The target is dUTP diphosphatase from Metabacillus halosaccharovorans.

Target sequence: MNLEKLLKMQRAFDDRIIDKHELDGQELFLNKIIALKVELGELANEWQGFKYWKEDPQPKPDMLEEFVDCLHFILSIGLELEFNVTEHYIHNSFETVSIIDHFDMIYDQISTVKLRQTIDSYQTLLEFFLGLGERLGFTPEMIEAAYLMKNKVNHERQDQGY

Starting minibinder: GKMTVEELKKEVKKAKNRFFKYLDPLEAYVRLKARKEARYAKSGSDKLKKEIKEISKVIKKTLGNAIAALAYWLAVLGELIAAQ

In silico complex, binder last:
């Protein structure tokens, strides 16, 4: 997965939204944080594994789409923080935590990014999120393809006035 | 080989950044462990005890990596001081 390419695509879309809706100079960081928290909940709803009241809950078909919706806001937050793709050399082990714990760690890290607004806290969020994608069965190629498709649809929606 | 002062300055900055890159995810695991310990204190759950033990292994490994990064940072810093 080419994160630099995805960041460029996200910047182009974000710039379009700002221009079209006359948002120059508006503070949108917290809006994006809240949007990400909402989308992460929608991803969990597609995964379903936290629903202890259901007999044998199984992932729903839209799980990859919701993962990509999260990714859009994660990339947009990275642009707000002026994140530049750097060499990744931190390896996180997730075999010792449940997927529920993994979601909890991501929510915790979103709040940490909100509080600290540092490149290091953002990079940890990004690595935790991509690690979840791997555990949910998404390859980097699947994620990139789904992002490209969603980005195209998002641009087309703007062409049609929404 | 022997690095120049300017090369040493760049390497010191890289080493510092590497250390902090380990520190942030370490904090996330420490906070996760703390939340589970609070639940264990109330429930006595064998499942939580086992999970805490496994998270402690991740913390120990990450801390070891951070300590190694710190040692390298200090070594390069010492070389920079000696070169000036």
């Amino acid at each position: 997965m080419n994160l630099e390419k995805l960041l460029k695509m996200q910047r182009a879309f974000d710039d379009r939204i700002i221009d079209k809706h006359e948002l120059d100079g508006q503070e949108l960081f917290l809006n994006k944080i809240i949007a990400l928290k909402v989308e992460l909940g929608e991803l969990a709803n597609e995964w379903q594994g936290f629903k202890y009241w259901k007999e044998d809950p199984q992932p729903k078909p839209d799980m990859l789409e919701e993962f990509v919706d999260c990714l859009h806001f994660i990339l947009s937050i990275g642009l707000e923080l002026e994140f530049n793709v750097t060499e990744h050399y931190i390896h996180n082990s997730f075999e010792t935590v449940s997927i529920i714990d993994h979601f909890d760690m991501i929510y915790d890290q979103i709040s940490t990014v909100k509080l600290r607004q540092t490149i290091d806290s953002y990079q940890t969020l990004l690595e935790f999120f991509l690690g979840l994608g791997e555990r949910l069965g998404f390859t980097p190629e699947m994620i990139e393809a789904a992002y490209l498709m969603k980005n195209k649809v998002n641009h087309e929606r703007q062409d049609q006035g929404y | 080989g022997k690095m120049t002062v300017e090369e040493l300055k760049k390497e010191v900055k890289k080493a510092k950044n590497r250390f902090f890159k380990y520190l942030d995810p370490l904090e996330a695991y420490v906070r996760l462990k703390a939340r589970k310990e609070a639940r264990y204190a109330k429930s006595g759950s064998d499942k939580l005890k086992k999970e805490i033990k496994e998270i402690s292994k991740v913390i120990k490994k990450t801390l070891g990596n951070a300590i190694a990064a710190l040692a390298y940072w200090l070594a390069v810093l010492g070389e920079l001081i000696a070169a000036q």

All structures and binding effects described here are computed, not measured.

The first step is A28F, in the binder's first helix, where A28 packs against target F128. Would it hurt the binder's grip? Yes, binding is predicted to weaken. The variant finds no reliable docked position, possibly because the ring is too bulky for a spot that suits a methyl group. The starting design remains the parent sequence, on which each step builds until a variant improves on it.

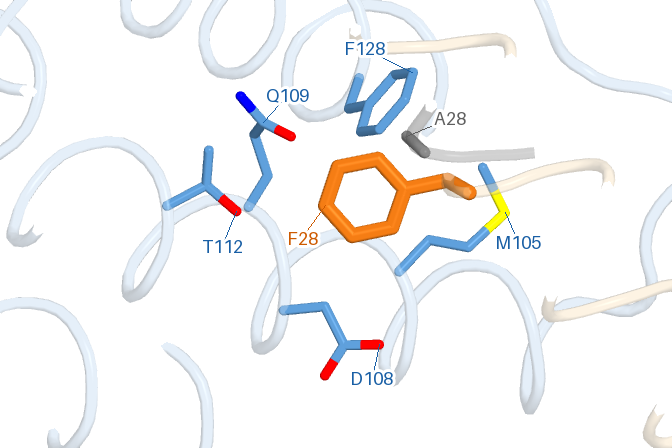
A28F beside target M105, D108 and F128, with the old side chain gray, the new one orange and target residues blue. These views use one predicted model apiece and draw its polar contacts as dashes; the text follows the consensus of the predictions, so the two can differ.

Binder Y29, next along the helix, lies against target M105 and hydrogen-bonds to the backbone of S93. After Y29R, does the binder hold on more or less avidly? Far less avidly, the prediction suggests. No convincing complex forms, and a flexible, charged arginine is probably a poor substitute for a ring resting on methionine.

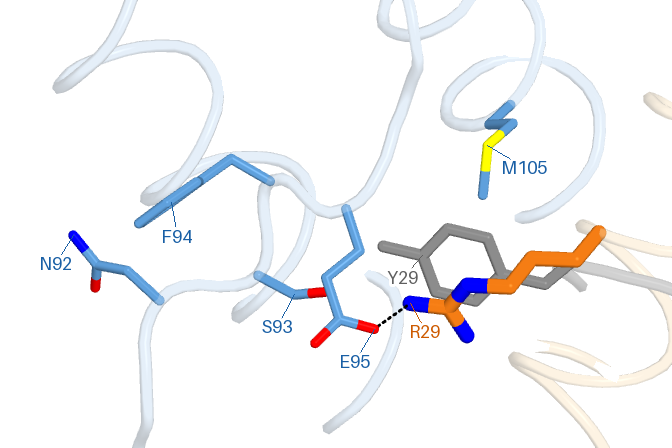
Y29R with target S93, E95 and M105.

R18Q/D24Q alters two first-helix residues: R18 has no steady partner, while D24 packs on target D120 and hydrogen-bonds to T124. Does binding go up, down or stay flat? It is computed to stay about flat. Q18 also lacks a steady partner, and Q24 keeps the D120 contact without the hydrogen bond, which may therefore be dispensable. The parent sequence stays.

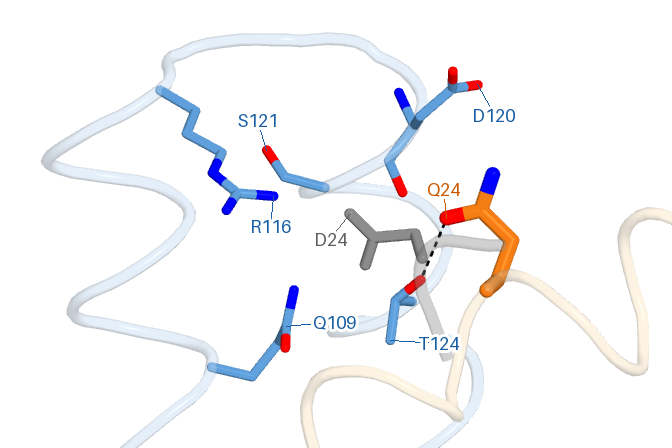
D24Q with target R116, D120 and T124.

In the same helix, R31 forms a salt bridge with target D108 and a hydrogen bond with T112, close to the like-charged R116. Binder K36 pairs with target D101. What would you expect R31Q/K36E to do to binding? Probably weaken it greatly, as the modelled complex becomes unreliable. Both replacements remove a positive charge facing an aspartate, and E36 may add repulsion, but their shares cannot be separated.

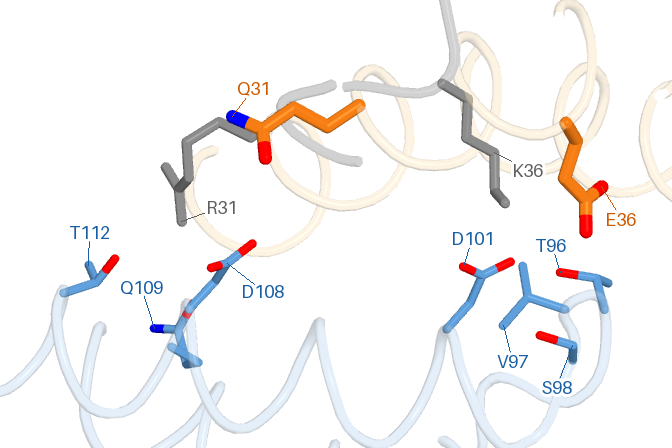
R31Q/K36E with target D101, D108 and T112.

Y22N/E54Q involves both helices: Y22, in the first, rests on target I90, and E54, in the second, on T96. Would it loosen the grip? No, predicted binding roughly holds steady. N22 only grazes target N92 and Q54 grazes T96, while binder Y29, V58 and K61 pick up contacts with target E95. Neither original contact seems essential, and the parent sequence is unchanged.

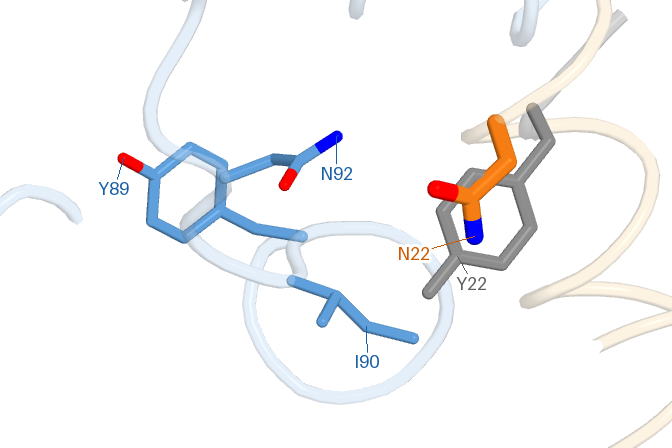
Y22N with target Y89, I90 and N92.

Y29K/R31T replaces the tyrosine on target M105 and the arginine that reaches D108 and T112. Is binding more or less avid? Much less avid in the model, which cannot place the binder with confidence. The result echoes Y29R and suggests that a positive side chain suits position 29 poorly, though losing R31 may also contribute.

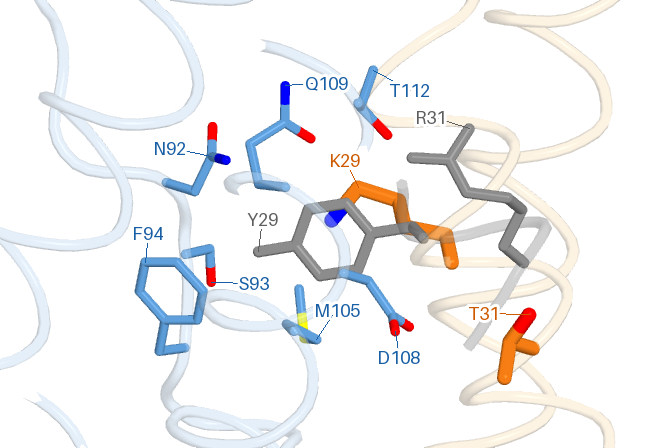
Y29K/R31T with target S93, M105, D108 and T112.

In L32I/K36N, the first-helix leucine being replaced packs on target D101 and M105, and the lysine forms a salt bridge with D101. Up, down or flat? Sharply down, by prediction, with no dependable binding arrangement. Asparagine cannot supply the charge pair, and isoleucine, branching nearer the backbone, may fit less well than leucine. Either could be responsible.

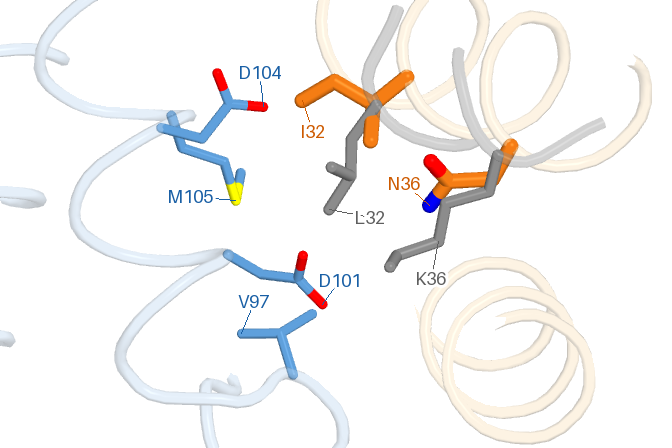
L32I/K36N laid onto the earlier design's pose, with target D101, D104 and M105.

R18E/K36E reverses the charges of binder R18, which has no lasting target contact, and K36, the partner of target D101. What should happen to binding strength? It is expected to fall steeply, and the docking is again uncertain. Every variant lacking K36 has fared this way, which points to its salt bridge, although each carries another replacement too.

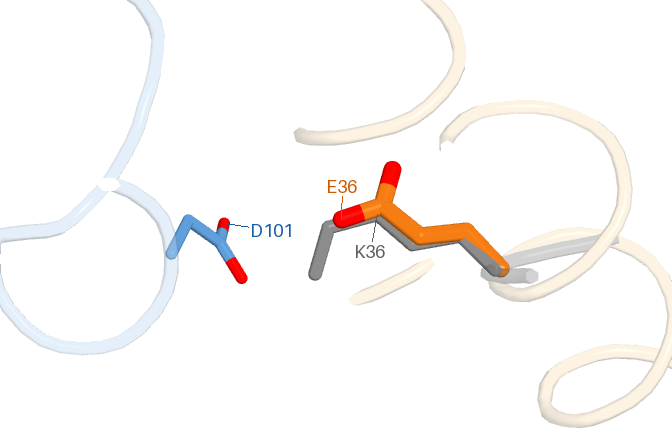
K36E laid onto the earlier design's pose, with target D101.

A28V/L32Y changes the alanine against target F128 and the leucine against D101 and M105. Would it hurt the grip? Yes, the predicted loss is large, and no credible complex emerges. Both side chains grow, so crowding is plausible, as with A28F, but neither can be blamed individually.

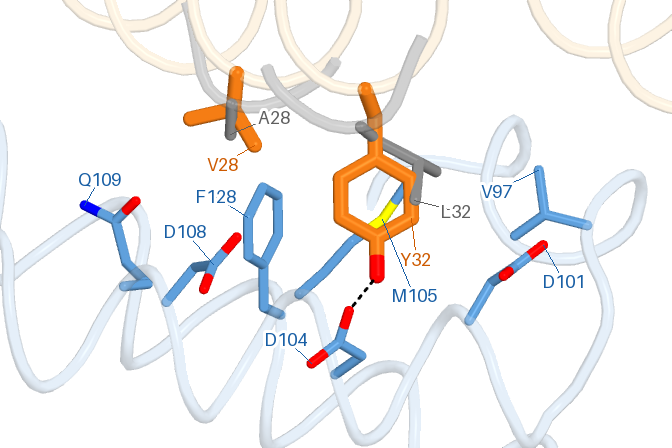
A28V/L32Y with target D101, M105 and F128.

D24N/V58L replaces the aspartate that touches target D120 and T124, along with a second-helix valine packed on T96. More avid or less? More avid, the model indicates. N24 keeps the D120 contact without the T124 hydrogen bond, L58 brushes target T96 and V97, and binder Y29 loses its bond to S93. Removing a negative charge beside D120 could help, yet R18Q/D24Q did that without benefit, so asparagine's shorter reach or the new leucine may matter. This variant becomes the parent sequence.

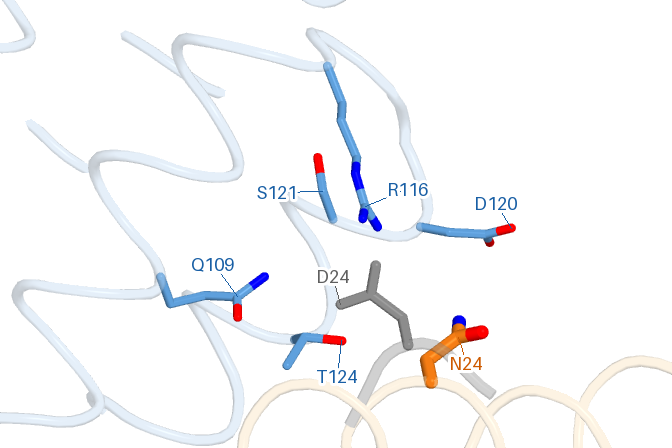
D24N with target D120, S121 and T124.

R31L swaps out the arginine that still bonds to target D108 and T112 near R116. Up, down or flat? The computed direction is down. L31 makes no steady contact, so losing the polar bonds apparently costs more than any relief from repulsion by R116.

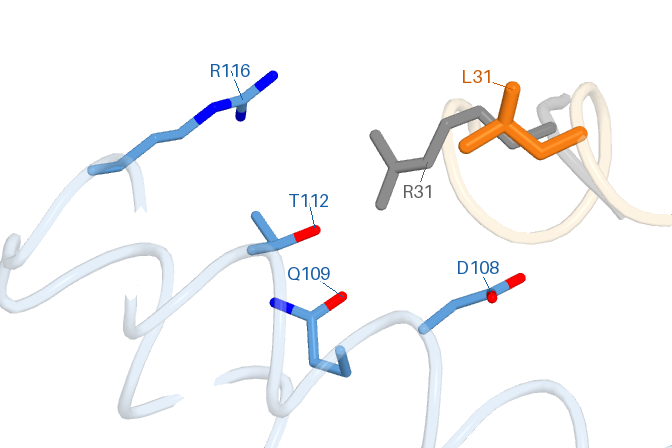
R31L with target D108, T112 and R116.

R31Q puts a neutral, polar side chain in place of the same partner of target D108 and T112. What would you expect? Probably weaker binding, by the model's estimate. Glutamine can form hydrogen bonds but finds no lasting partner here, suggesting that arginine's charge or length is needed.

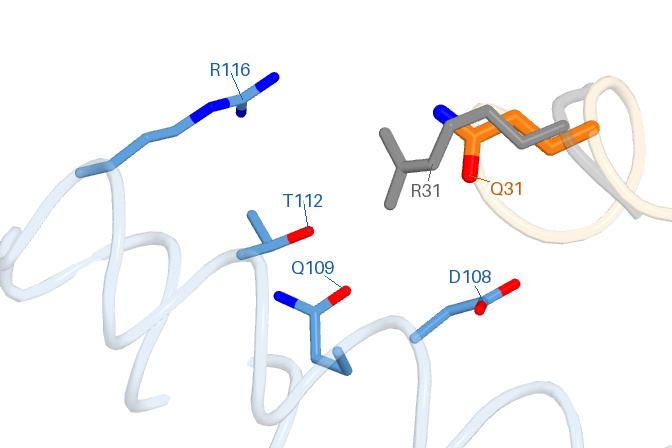
R31Q with target D108, T112 and R116.

E54K reverses the charge of a second-helix residue that now only skims target T96. Would it hurt the grip? No, binding should stay about the same in the model. K54 touches T96 just as lightly, consistent with a peripheral position where charge matters little. The parent sequence keeps E54.

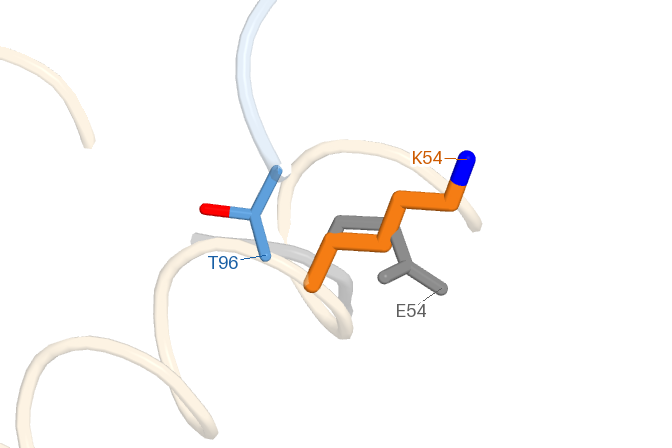
E54K with target T96.

R31E places an acid where the arginine bonds to target D108 and T112 beside R116. Is the binder more or less avid? Less avid, it seems from the prediction. E31 forms no stable contact, even with R116, although binder K21 gains one with target H91. Hydrophobic, neutral polar and acidic replacements have all fallen short, probably because none reproduces arginine's bonds.

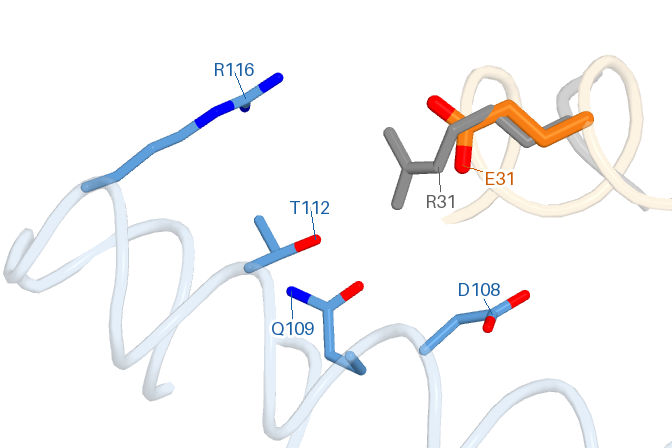
R31E with target D108, T112 and R116.

P25K replaces a proline within the first helix that packs on target F128. Up, down or flat? Up, according to the prediction. K25 keeps the F128 contact and also packs against and hydrogen-bonds to target N92. Binder F20 now meets target D120, while binder K21 leaves I90, packs on Q123 and bonds through its backbone to T124. Lysine's reach may help, as may removing a proline that interrupts the helix's hydrogen bonding. P25K joins the parent sequence.

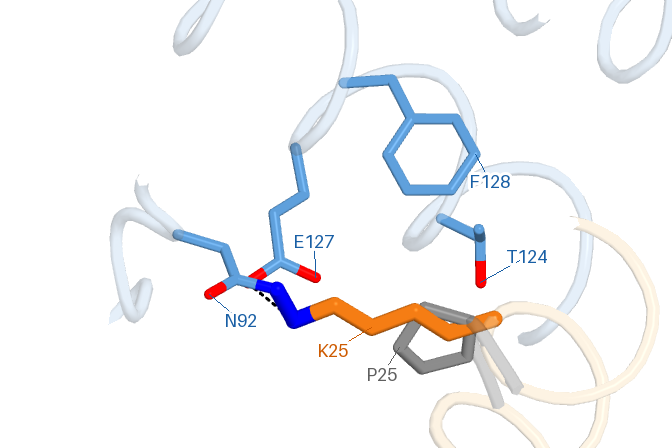
P25K with target N92, E127 and F128.

K21V replaces the first-helix lysine that, besides those Q123 and T124 contacts, now forms a salt bridge with target E127. What would you expect it to do to binding? Probably strengthen it, as computed. V21 packs on target D120 and Q123, binder N24 gains hydrogen bonds to T124 and the D120 backbone, and binder K25 settles against E127. The compact valine may let the helix seat more closely while K25 takes over at E127. This replacement is kept.

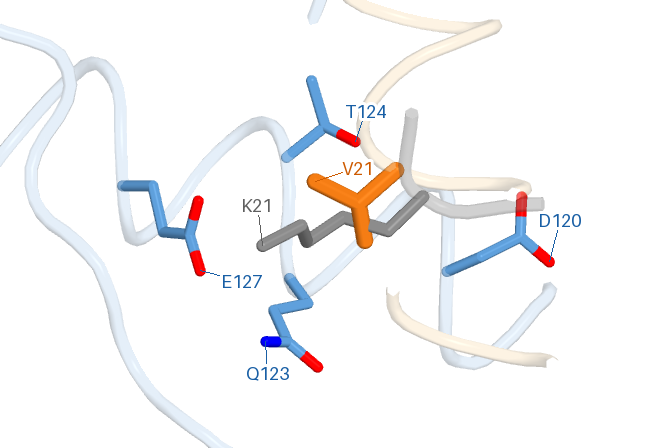
K21V with target D120, Q123, T124 and E127.

The best design overall is D24N/V58L/P25K/K21V relative to the start. It has a confidently modelled interface and is predicted to bind far better.

Final sequence: GKMTVEELKKEVKKAKNRFFVYLNKLEAYVRLKARKEARYAKSGSDKLKKEIKEISKLIKKTLGNAIAALAYWLAVLGELIAAQ

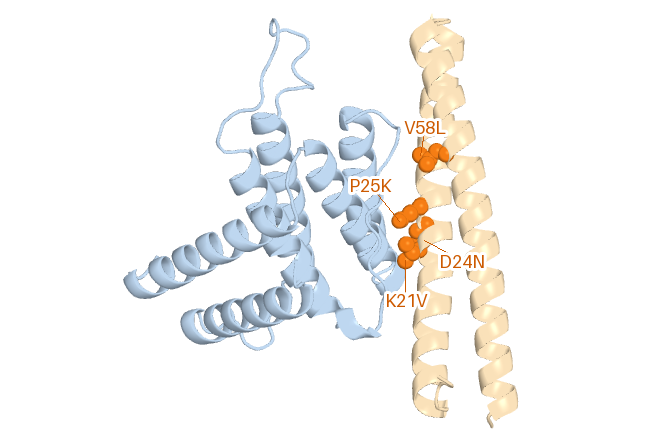
The whole final complex, with the target pale blue, the binder pale orange and side chains that differ from the start as orange spheres.

For this target, the predictions favor an interface carried by the binder's first helix. They favor compact V21 against target D120 and Q123, N24 hydrogen-bonding to D120 and T124, and K25 reaching E127 and F128. In the final model, binder E11, K13, N17 and R18 add polar contacts along target E87 to Y89, though their individual worth is unknown.

Further along, the preference is for small A28 against target F128, aromatic Y29 on M105 and L32 beside D101. Positive side chains suit the target's acidic patch: K36 pairs with D101, and R35, never varied, with D104 and D108. Arginine is also preferred at binder position 31, although its bonds to D108 and T112 are absent from the final model. Binder positions 22 and 54 appear tolerant.

The predictions argue against bulk at binder position 28, a positive charge at 29 and proline at 25. Less certainly, because the evidence comes from paired replacements, they also argue against reshaping L32 or removing the positive charge of K36.